Researcher: A leucine sits exposed on a sheet of mostly small residues in our target, the YadA-like C-terminal membrane anchor domain-containing protein from Burkholderia, a trimeric autotransporter adhesin.

The target sequence is: MSFGNAATGLTRTLTNVSAGVAPTDAVNVQQLNDSLGSVRNQIEHDRRDANGGTASAVAIASLPQAPSPGTSVVAISGGSYAGQSAMAVGLSTYAGRWIFKASGSTNTRGTVAAGVGAGYAG

The starting minibinder, 67 residues long, is: DLLEEMKKHGIDNGFEEMEFPSKEEFAEAARKVLDEMEEVAPSERMKKAVRRMKAIMEKFIEAVLAS

Co-folded model of the target and the binder:
């Protein structure tokens, strides 16, 4: 059974469709638009969170570290990405031939990024 | 905007470095900087995030003090 004619391209609109509930019910245009709007809003929310994390990564990448043996450094940086901003702190110490560091950042989305590292200076 | 708030507090280039000859001075300064980040954070959401970050950074500070 067809609502139209494939040979001529005739189609018909099904109007006055109540919102579907059961798995075998049809959905109406209002239900589809509401669901797509909800998915779009979730995508935007997730995108903003990811941009915050990226801003934090930029801030952490901008932190200086202890430059010479026998030193320890407390550093602060900022970063931004795609409308989000971040602040970061870096803590580092250079002991013998080893550099150790820890870094942390938060951003305008309120999430946290952190990292640790160790390096050996030849 | 967070970068503007940082500039108001003199943190605009992100490179305030403090070199310390002793572990204890390093730890004190690190804790102070972390506390100041919490104060400067413009929202309660960010202040809560800073508190979580402070707990992580405290582990590093303790490791340095123990070495």
């Amino acid at each position: 059974m067809s609502f139209g004619n494939a040979a001529t391209g005739l189609t018909r609109t099904l109007t006055n469709v109540s919102a579907g509930v059961a798995p075998t019910d049809a959905v109406n245009v209002q239900q589809l638009n509401d669901s797509l709007g909800s998915v779009r809003n979730q995508i935007e929310h997730d995108r903003r969170d990811a941009n915050g994390g990226t801003a934090s990564a930029v801030a952490i990448a901008s932190l200086p570290q202890a430059p010479s043996p026998g030193t320890s450094v407390v550093a602060i940086s900022g970063g931004s990405y795609a409308g989000q901003s971040a602040m970061a702190v870096g803590l580092s110490t250079y002991a013998g031939r080893w550099i150790f560091k820890a870094s942390g950042s938060t951003n305008t989305r309120g999430t946290v990024a952190a990292g640790v590292g160790a390096g050996y200076a030849g | 905007d967070l970068l503007e708030e940082m500039k108001k507090h003199g943190i605009d280039n992100g490179f305030e470095e403090m070199e310390f000859p002793s572990k204890e001075e390093f730890a004190e300064a690190a804790r102070k900087v972390l506390d100041e980040m919490e104060e400067v954070a413009p929202s309660e959401r960010m202040k809560k995030a800073v508190r979580r970050m402070k707990a992580i950074m405290e582990k590093f500070i303790e490791a340095v003090l123990a070495s």

How do they meet?

Modeller: That leucine is target Leu91. The binder's second and third helices cover it and its neighbours, while a binder strand pairs with the target strand carrying Ser72 and Val74. Every structure here, and every gain, loss or tie, is computed rather than measured.

Researcher: Suppose someone swaps in F15H, on the binder's strand. Is that an upgrade for binding?

Modeller: Yes, a predicted upgrade, and it becomes the baseline, the design that further mutations build on. Phe15 rests against target Ser62 and Pro64, whereas His15 only grazes target Ile76. A more polar ring may suit this spot, but the contacts don't explain the gain.

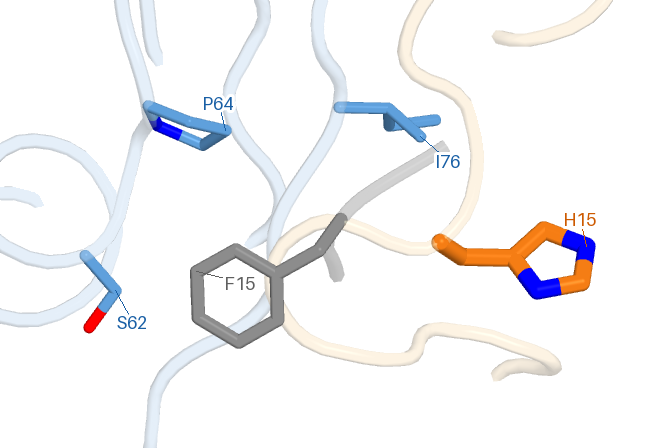
F15H beside target Ser62, Pro64 and Ile76, with the old side chain gray, the new one orange and target residues blue. The close-ups each come from a single predicted structure, whose polar contacts are dashed; a bond that most other predictions lack is treated as absent in the text.

Researcher: Is the F26M mutant, in the second helix, worth pursuing?

Modeller: No, it is predicted to bind far worse, so Phe26 stays. The ring lies across target Ser72, Val73, Val74 and Leu91, and a flexible methionine may fill that space poorly. The mutant cannot be placed reliably, so its contacts are unknown.

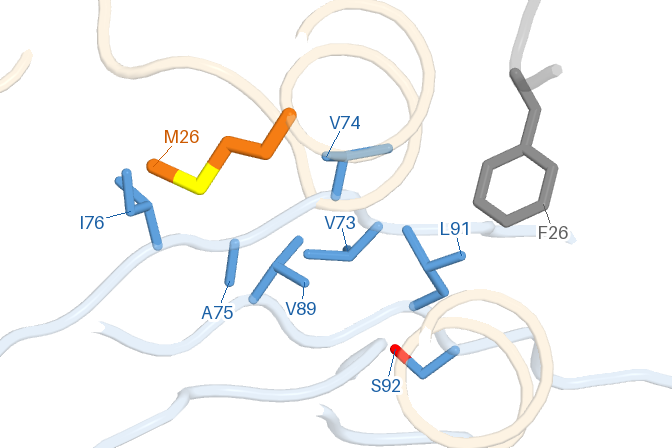
F26M laid onto the earlier design's pose, near target Val73, Val74, Val89 and Leu91.

Researcher: Is the binder worse than the baseline after the loop mutation N13I?

Modeller: Yes, modelled binding is worse, and the mutation is dropped. Asn13 brushes target Gly78, while isoleucine finds no lasting partner. Perhaps asparagine allows a loop shape that a branched, hydrophobic residue resists.

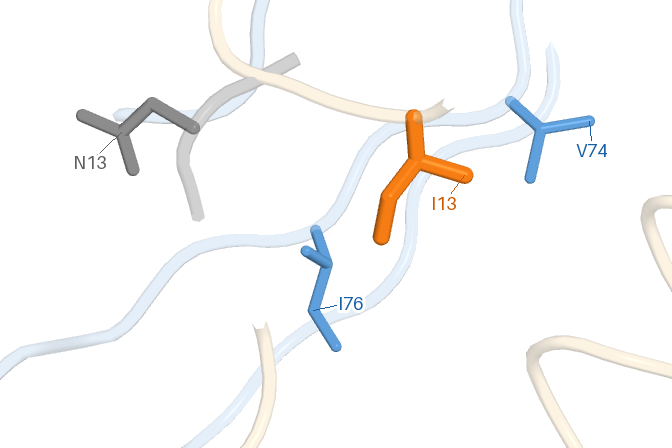
N13I with the old binder laid onto the new pose, near target Val74 and Ile76.

Researcher: Would I11F, in the same loop, be an upgrade?

Modeller: No, the prediction is more of a wash, and Ile11 stays. In the baseline it has no consistent contact, while phenylalanine reaches target Ile76. That added hydrophobic contact brings no evident benefit.

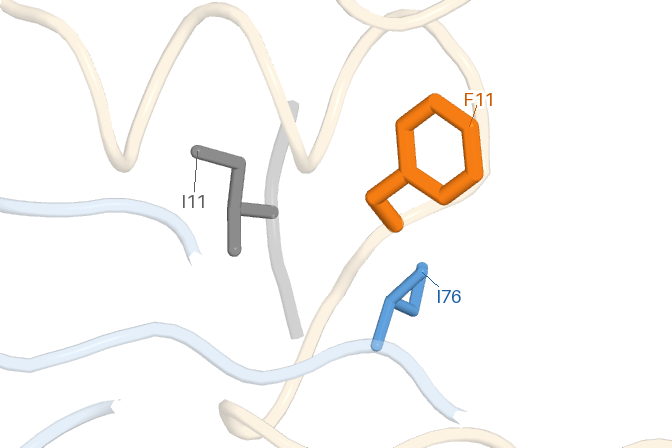
I11F with the old binder laid onto the new pose, beside target Ile76.

Researcher: Is V33L, in the second helix, worth pursuing?

Modeller: No, predicted binding is far worse, so we keep Val33. Valine sits against target Val74, whereas leucine meets Ile76 and Val89. Binder Met46 also loses target Thr108, and binder Met53 loses target Val89, suggesting that the longer side chain disturbs the surrounding fit.

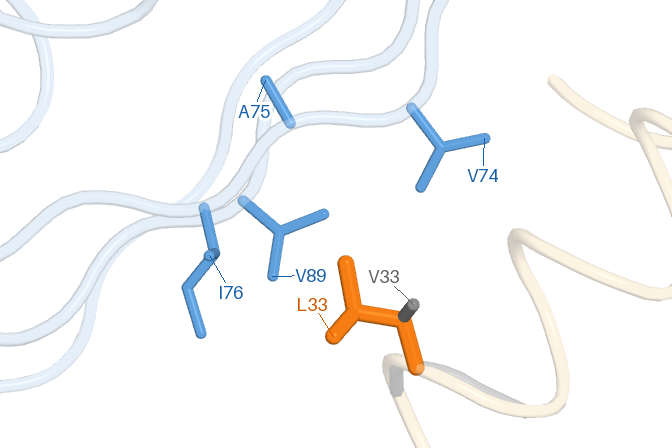
V33L among target Val74, Ala75, Ile76 and Val89.

Researcher: Does M57T, in the third helix, leave a worse binder than the baseline?

Modeller: Yes, far worse in the prediction, and it is discarded. Met57 reaches target Val89, Leu91, Ala102 and Ser103. Threonine is shorter, more polar and less suited to helices, any of which could matter, but there is no trustworthy pose to inspect.

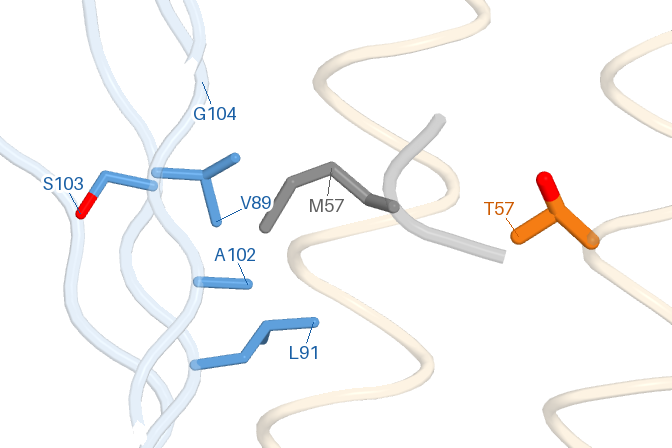
M57T laid onto the earlier design's pose, near target Val89, Leu91, Ala102 and Ser103.

Researcher: Suppose F60L goes into that helix. Is that an upgrade?

Modeller: No, a predicted downgrade, so Phe60 stays. Its ring covers target Leu91, Phe100, Lys101 and Ala102, while leucine just skims Ala102. Contacts appear elsewhere with target Ser72 and Thr106, but the binder's strand loses backbone hydrogen bonds to target Val74 and Ile76. The ring may help seat the whole binder.

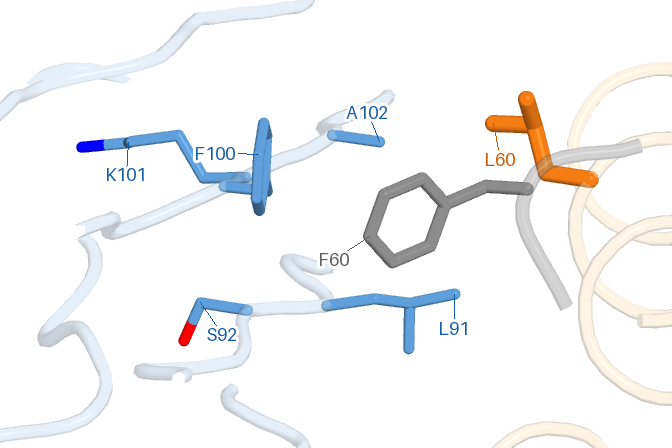
F60L beside target Leu91, Phe100, Lys101 and Ala102.

Researcher: Is the strand mutant M18G worth pursuing?

Modeller: No, it is expected to bind worse and is set aside. Met18 touches target Val74 and pairs with its backbone, while glycine keeps neither interaction. Binder Glu16 and Phe20 also lose their backbone bonds to the target, so glycine's flexibility probably loosens the strand.

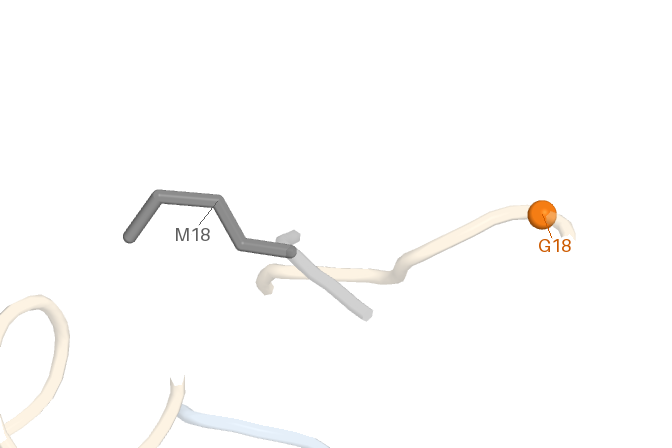
M18G with the old binder laid onto the new pose and no target residue close enough to draw.

Researcher: Is the binder worse after E17A, next door?

Modeller: No, it is predicted to bind better, and E17A joins the baseline. Both glutamate and alanine lie against target Pro64. Binder Val64 gains contact with target Thr93, while binder Arg52 loses a hydrogen bond to target Gly110. A small, uncharged side chain plausibly sits more comfortably beside the nonpolar proline.

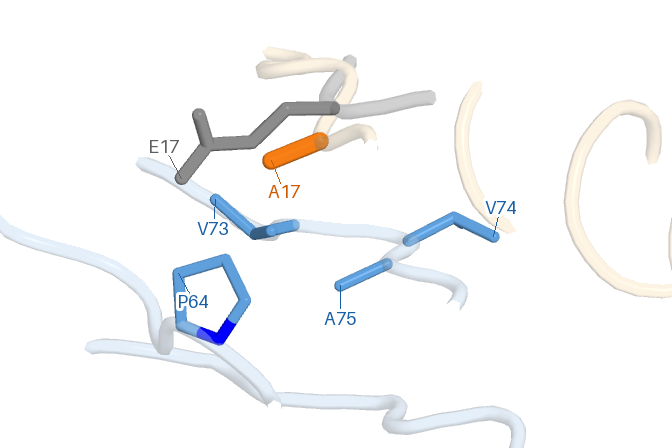
E17A beside target Pro64, Val73, Val74 and Ala75.

Researcher: Would swapping D12W into the loop before the strand be an upgrade?

Modeller: Yes, a computed upgrade, and it is carried forward. Asp12 has no stable contact, and Trp12 lightly touches target Gly78 and Gly79. Binder Leu2 and Leu3 now meet target Ile76, and binder Ile11 meets target Ser85, so the benefit may be indirect.

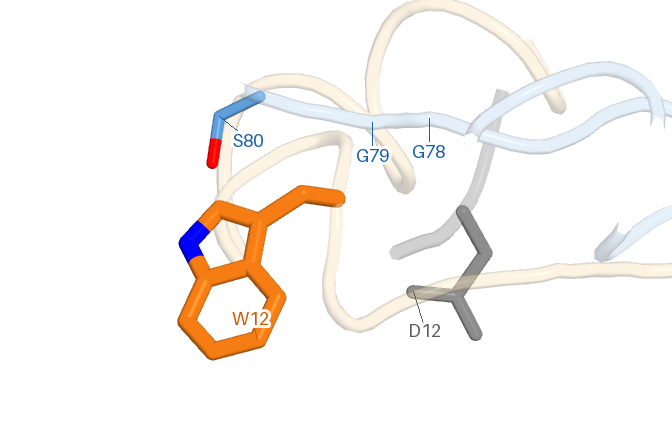
D12W with the old binder laid onto the new pose, near target Gly78, Gly79 and Ser80.

Researcher: Is F60L worth pursuing on this baseline?

Modeller: No, here it is predicted to bind far worse, and Phe60 remains. Leucine holds on to target Leu91 and Ala102 but gives up Ser92, Phe100 and Lys101. The new contacts of binder Leu2 and Ile11 go too. Leucine seems unable to span the patch that the ring covers.

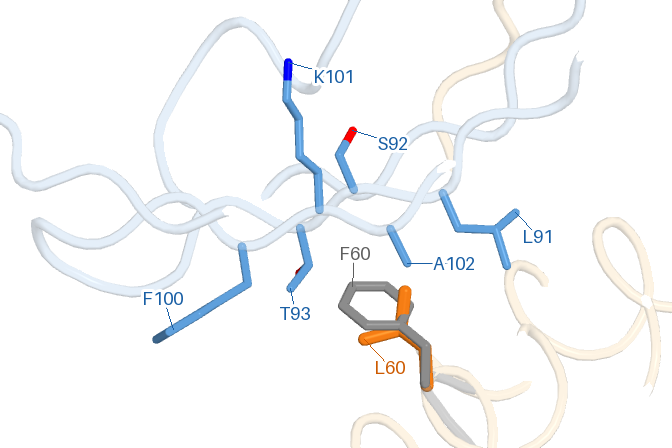
F60L among target Leu91, Ser92, Phe100, Lys101 and Ala102.

Researcher: Does A49G, in the third helix, make a worse binder?

Modeller: Yes, modelled binding falls, so Ala49 stays. Its methyl group rests on target Thr106, whereas glycine only brushes Thr106, Gly110 and Val112. Binder Arg52 and Ile56 gain contacts, but binder Ala17 leaves target Pro64. Removing the methyl probably costs both packing and helix stability.

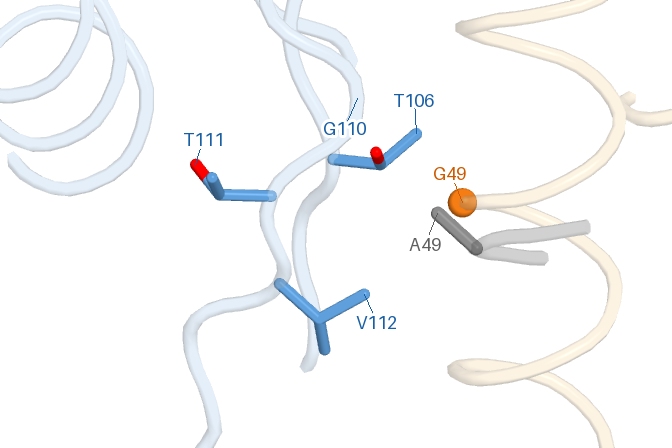
A49G near target Thr106, Gly110, Thr111 and Val112.

Researcher: Suppose someone puts P21D in the loop after the strand. An upgrade?

Modeller: Yes, a predicted upgrade, and it enters the baseline. Proline and aspartate both scarcely reach target Gly70, and binder Ala17 loses its contact with target Pro64, so the contacts offer no explanation. Aspartate might stabilize the start of the following helix.

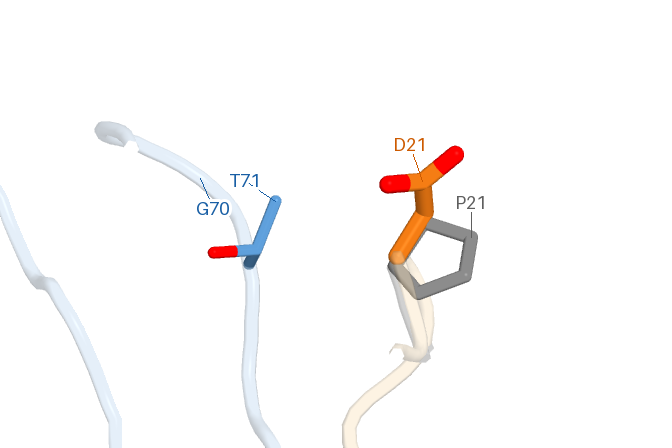
P21D beside target Gly70 and Thr71.

Researcher: Is the loop mutant W12H worth pursuing?

Modeller: Not for binding, which is predicted to be about unchanged, so Trp12 stays. In this baseline it shares a backbone hydrogen bond with target Gly79, while histidine has no persistent contact. The earlier gain may owe more to removing aspartate than to adding tryptophan.

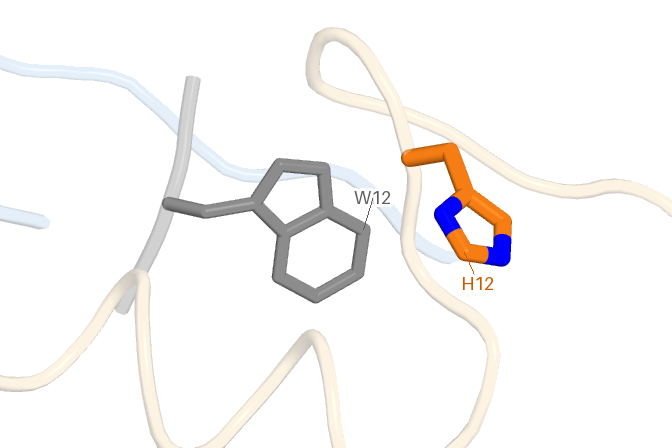
W12H with the old binder laid onto the new pose and no target residue within drawing range.

Researcher: Is the binder worse than the current baseline after F26M?

Modeller: Yes, it is computed to bind worse, and Phe26 is retained. Methionine reaches the same target residues, Ser72, Val73, Val74 and Leu91. Among other shifts, though, binder Ala30 moves from target Leu91 to Val74, and binder Leu34 loses target Val89. The rigid ring may position the rest of its helix.

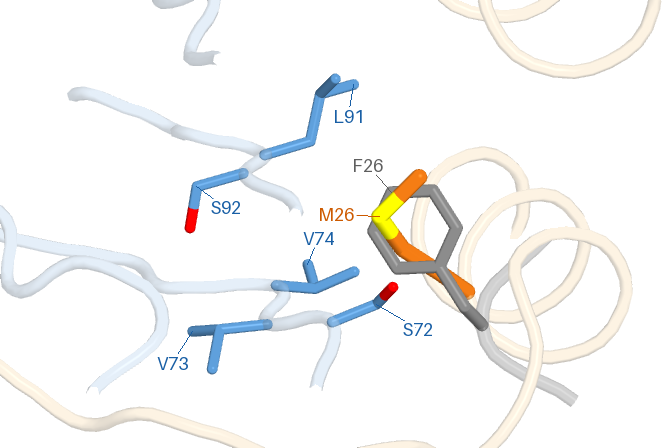
F26M beside target Ser72, Val73, Val74 and Leu91.

Researcher: Would H15E, on the strand, be an upgrade?

Modeller: No, a wash in the prediction, so His15 stays. By now it touches target Pro64 and Ser77 and hydrogen-bonds to the backbone of Ser62. Glutamate keeps none of this, and loop bonds to target Gly79 and Ser80 disappear. Binder Leu2 gains target Ser85, Ala86 and Met87, which may compensate.

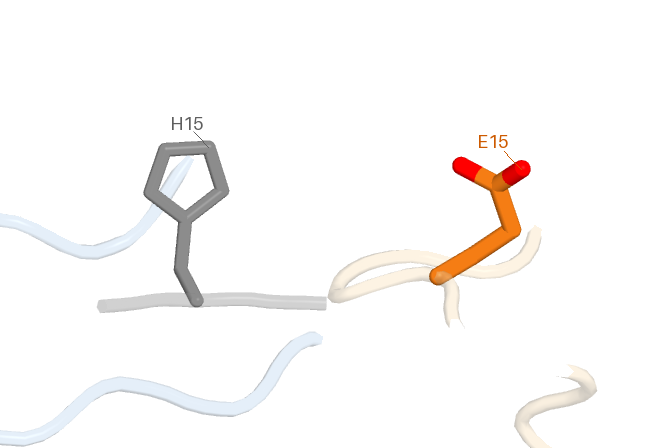
H15E with the old binder laid onto the new pose and no target residue near enough to show.

Researcher: Is E19K, further along the strand, worth pursuing?

Modeller: Not for binding, which is modelled as about the same, so Glu19 stays. Both side chains lie against target Pro67 and Val73. Lysine adds target Thr71, while binder Arg45 stops packing against target Arg109. The sign of the charge seems to matter little here.

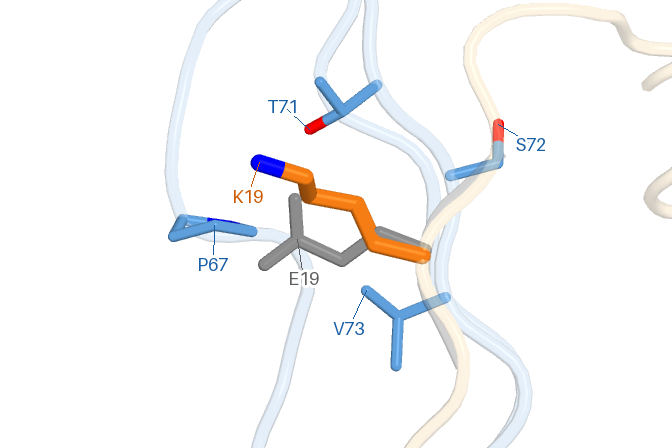
E19K near target Pro67, Thr71, Ser72 and Val73.

Researcher: Does F26N leave a worse binder than the baseline?

Modeller: Yes, predicted binding is far worse, and the mutation is dropped. Asparagine keeps target Ser72 and hydrogen-bonds to the backbone of Val73, but abandons Val74 and Leu91. Binder Ala30 loses target Leu91 as well. A polar bond apparently cannot replace the ring's hydrophobic cover.

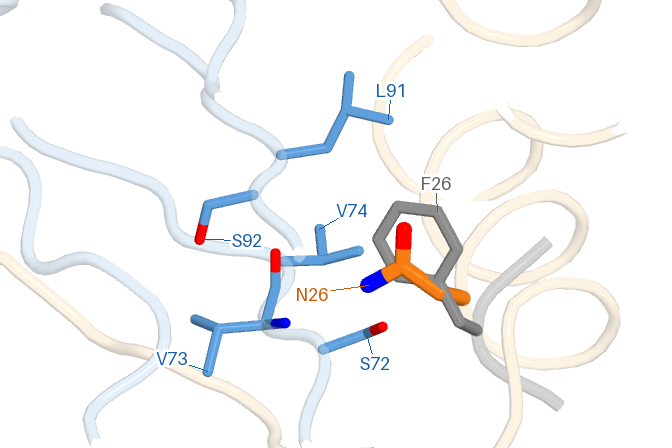
F26N among target Ser72, Val73, Val74 and Leu91.

Researcher: Suppose E16N goes into the strand. Is that an upgrade?

Modeller: No, a predicted wash, and Glu16 stays. Either residue makes the backbone hydrogen bond with target Ile76, which may explain the tolerance. Elsewhere, bonds to target Gly78, Gly79 and Ser80 are lost, while binder Leu2 picks up target Ser85, Ala86 and Met87.

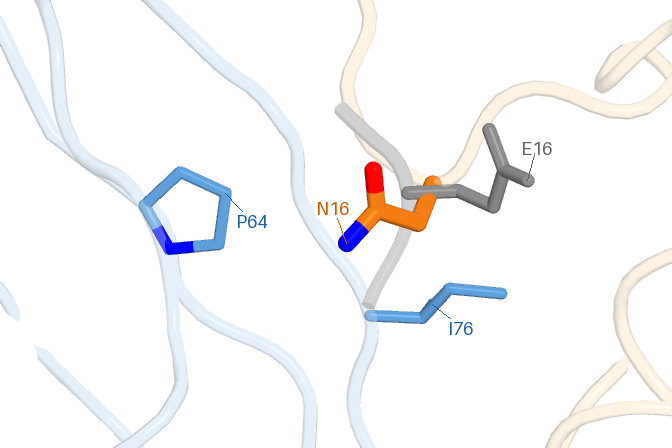
E16N beside target Pro64 and Ile76.

Researcher: Which design comes out best overall?

Modeller: The one carrying F15H, E17A, D12W and P21D. It is predicted to bind far better than the start, with a confidently modelled interface.

Its sequence is: DLLEEMKKHGIWNGHEAMEFDSKEEFAEAARKVLDEMEEVAPSERMKKAVRRMKAIMEKFIEAVLAS

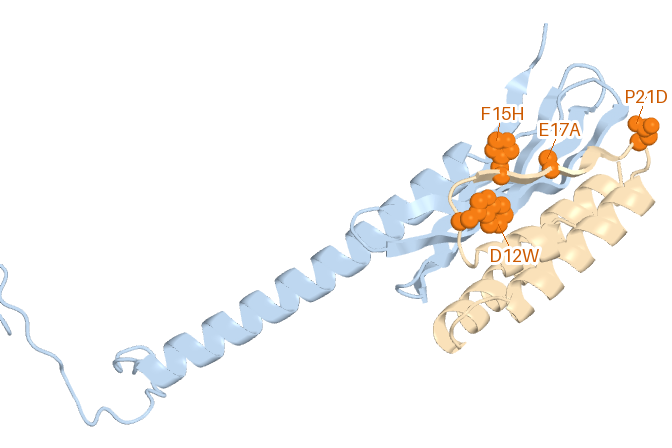
The final complex, with the target pale blue, the binder pale orange and the side chains that differ from the start as orange spheres.

Researcher: What does this target want from a binder?

Modeller: The predictions favor a closely fitted hydrophobic cover for its sheet. On the binder, that means aromatic Phe26 over target Val74 and Leu91, aromatic Phe60 spanning target Leu91 and Phe100, and long, nonpolar Met57 beside it. Compact Val33 and Ala49 complete the fit.

They also favor a binder strand paired through its backbone with the target stretch from Ser72 to Gly79. In and around that binder strand, they prefer alanine to glutamate at 17, aspartate to proline at 21, and asparagine to isoleucine at 13. Position 12 accepts tryptophan or histidine, 15 histidine or glutamate, 16 glutamate or asparagine, and 19 either charge.

The predicted gains all come from this strand and its flanking loops. What the predictions discourage is shrinking the large hydrophobic residues or making them polar, enlarging Val33, and putting glycine at 18 or 49.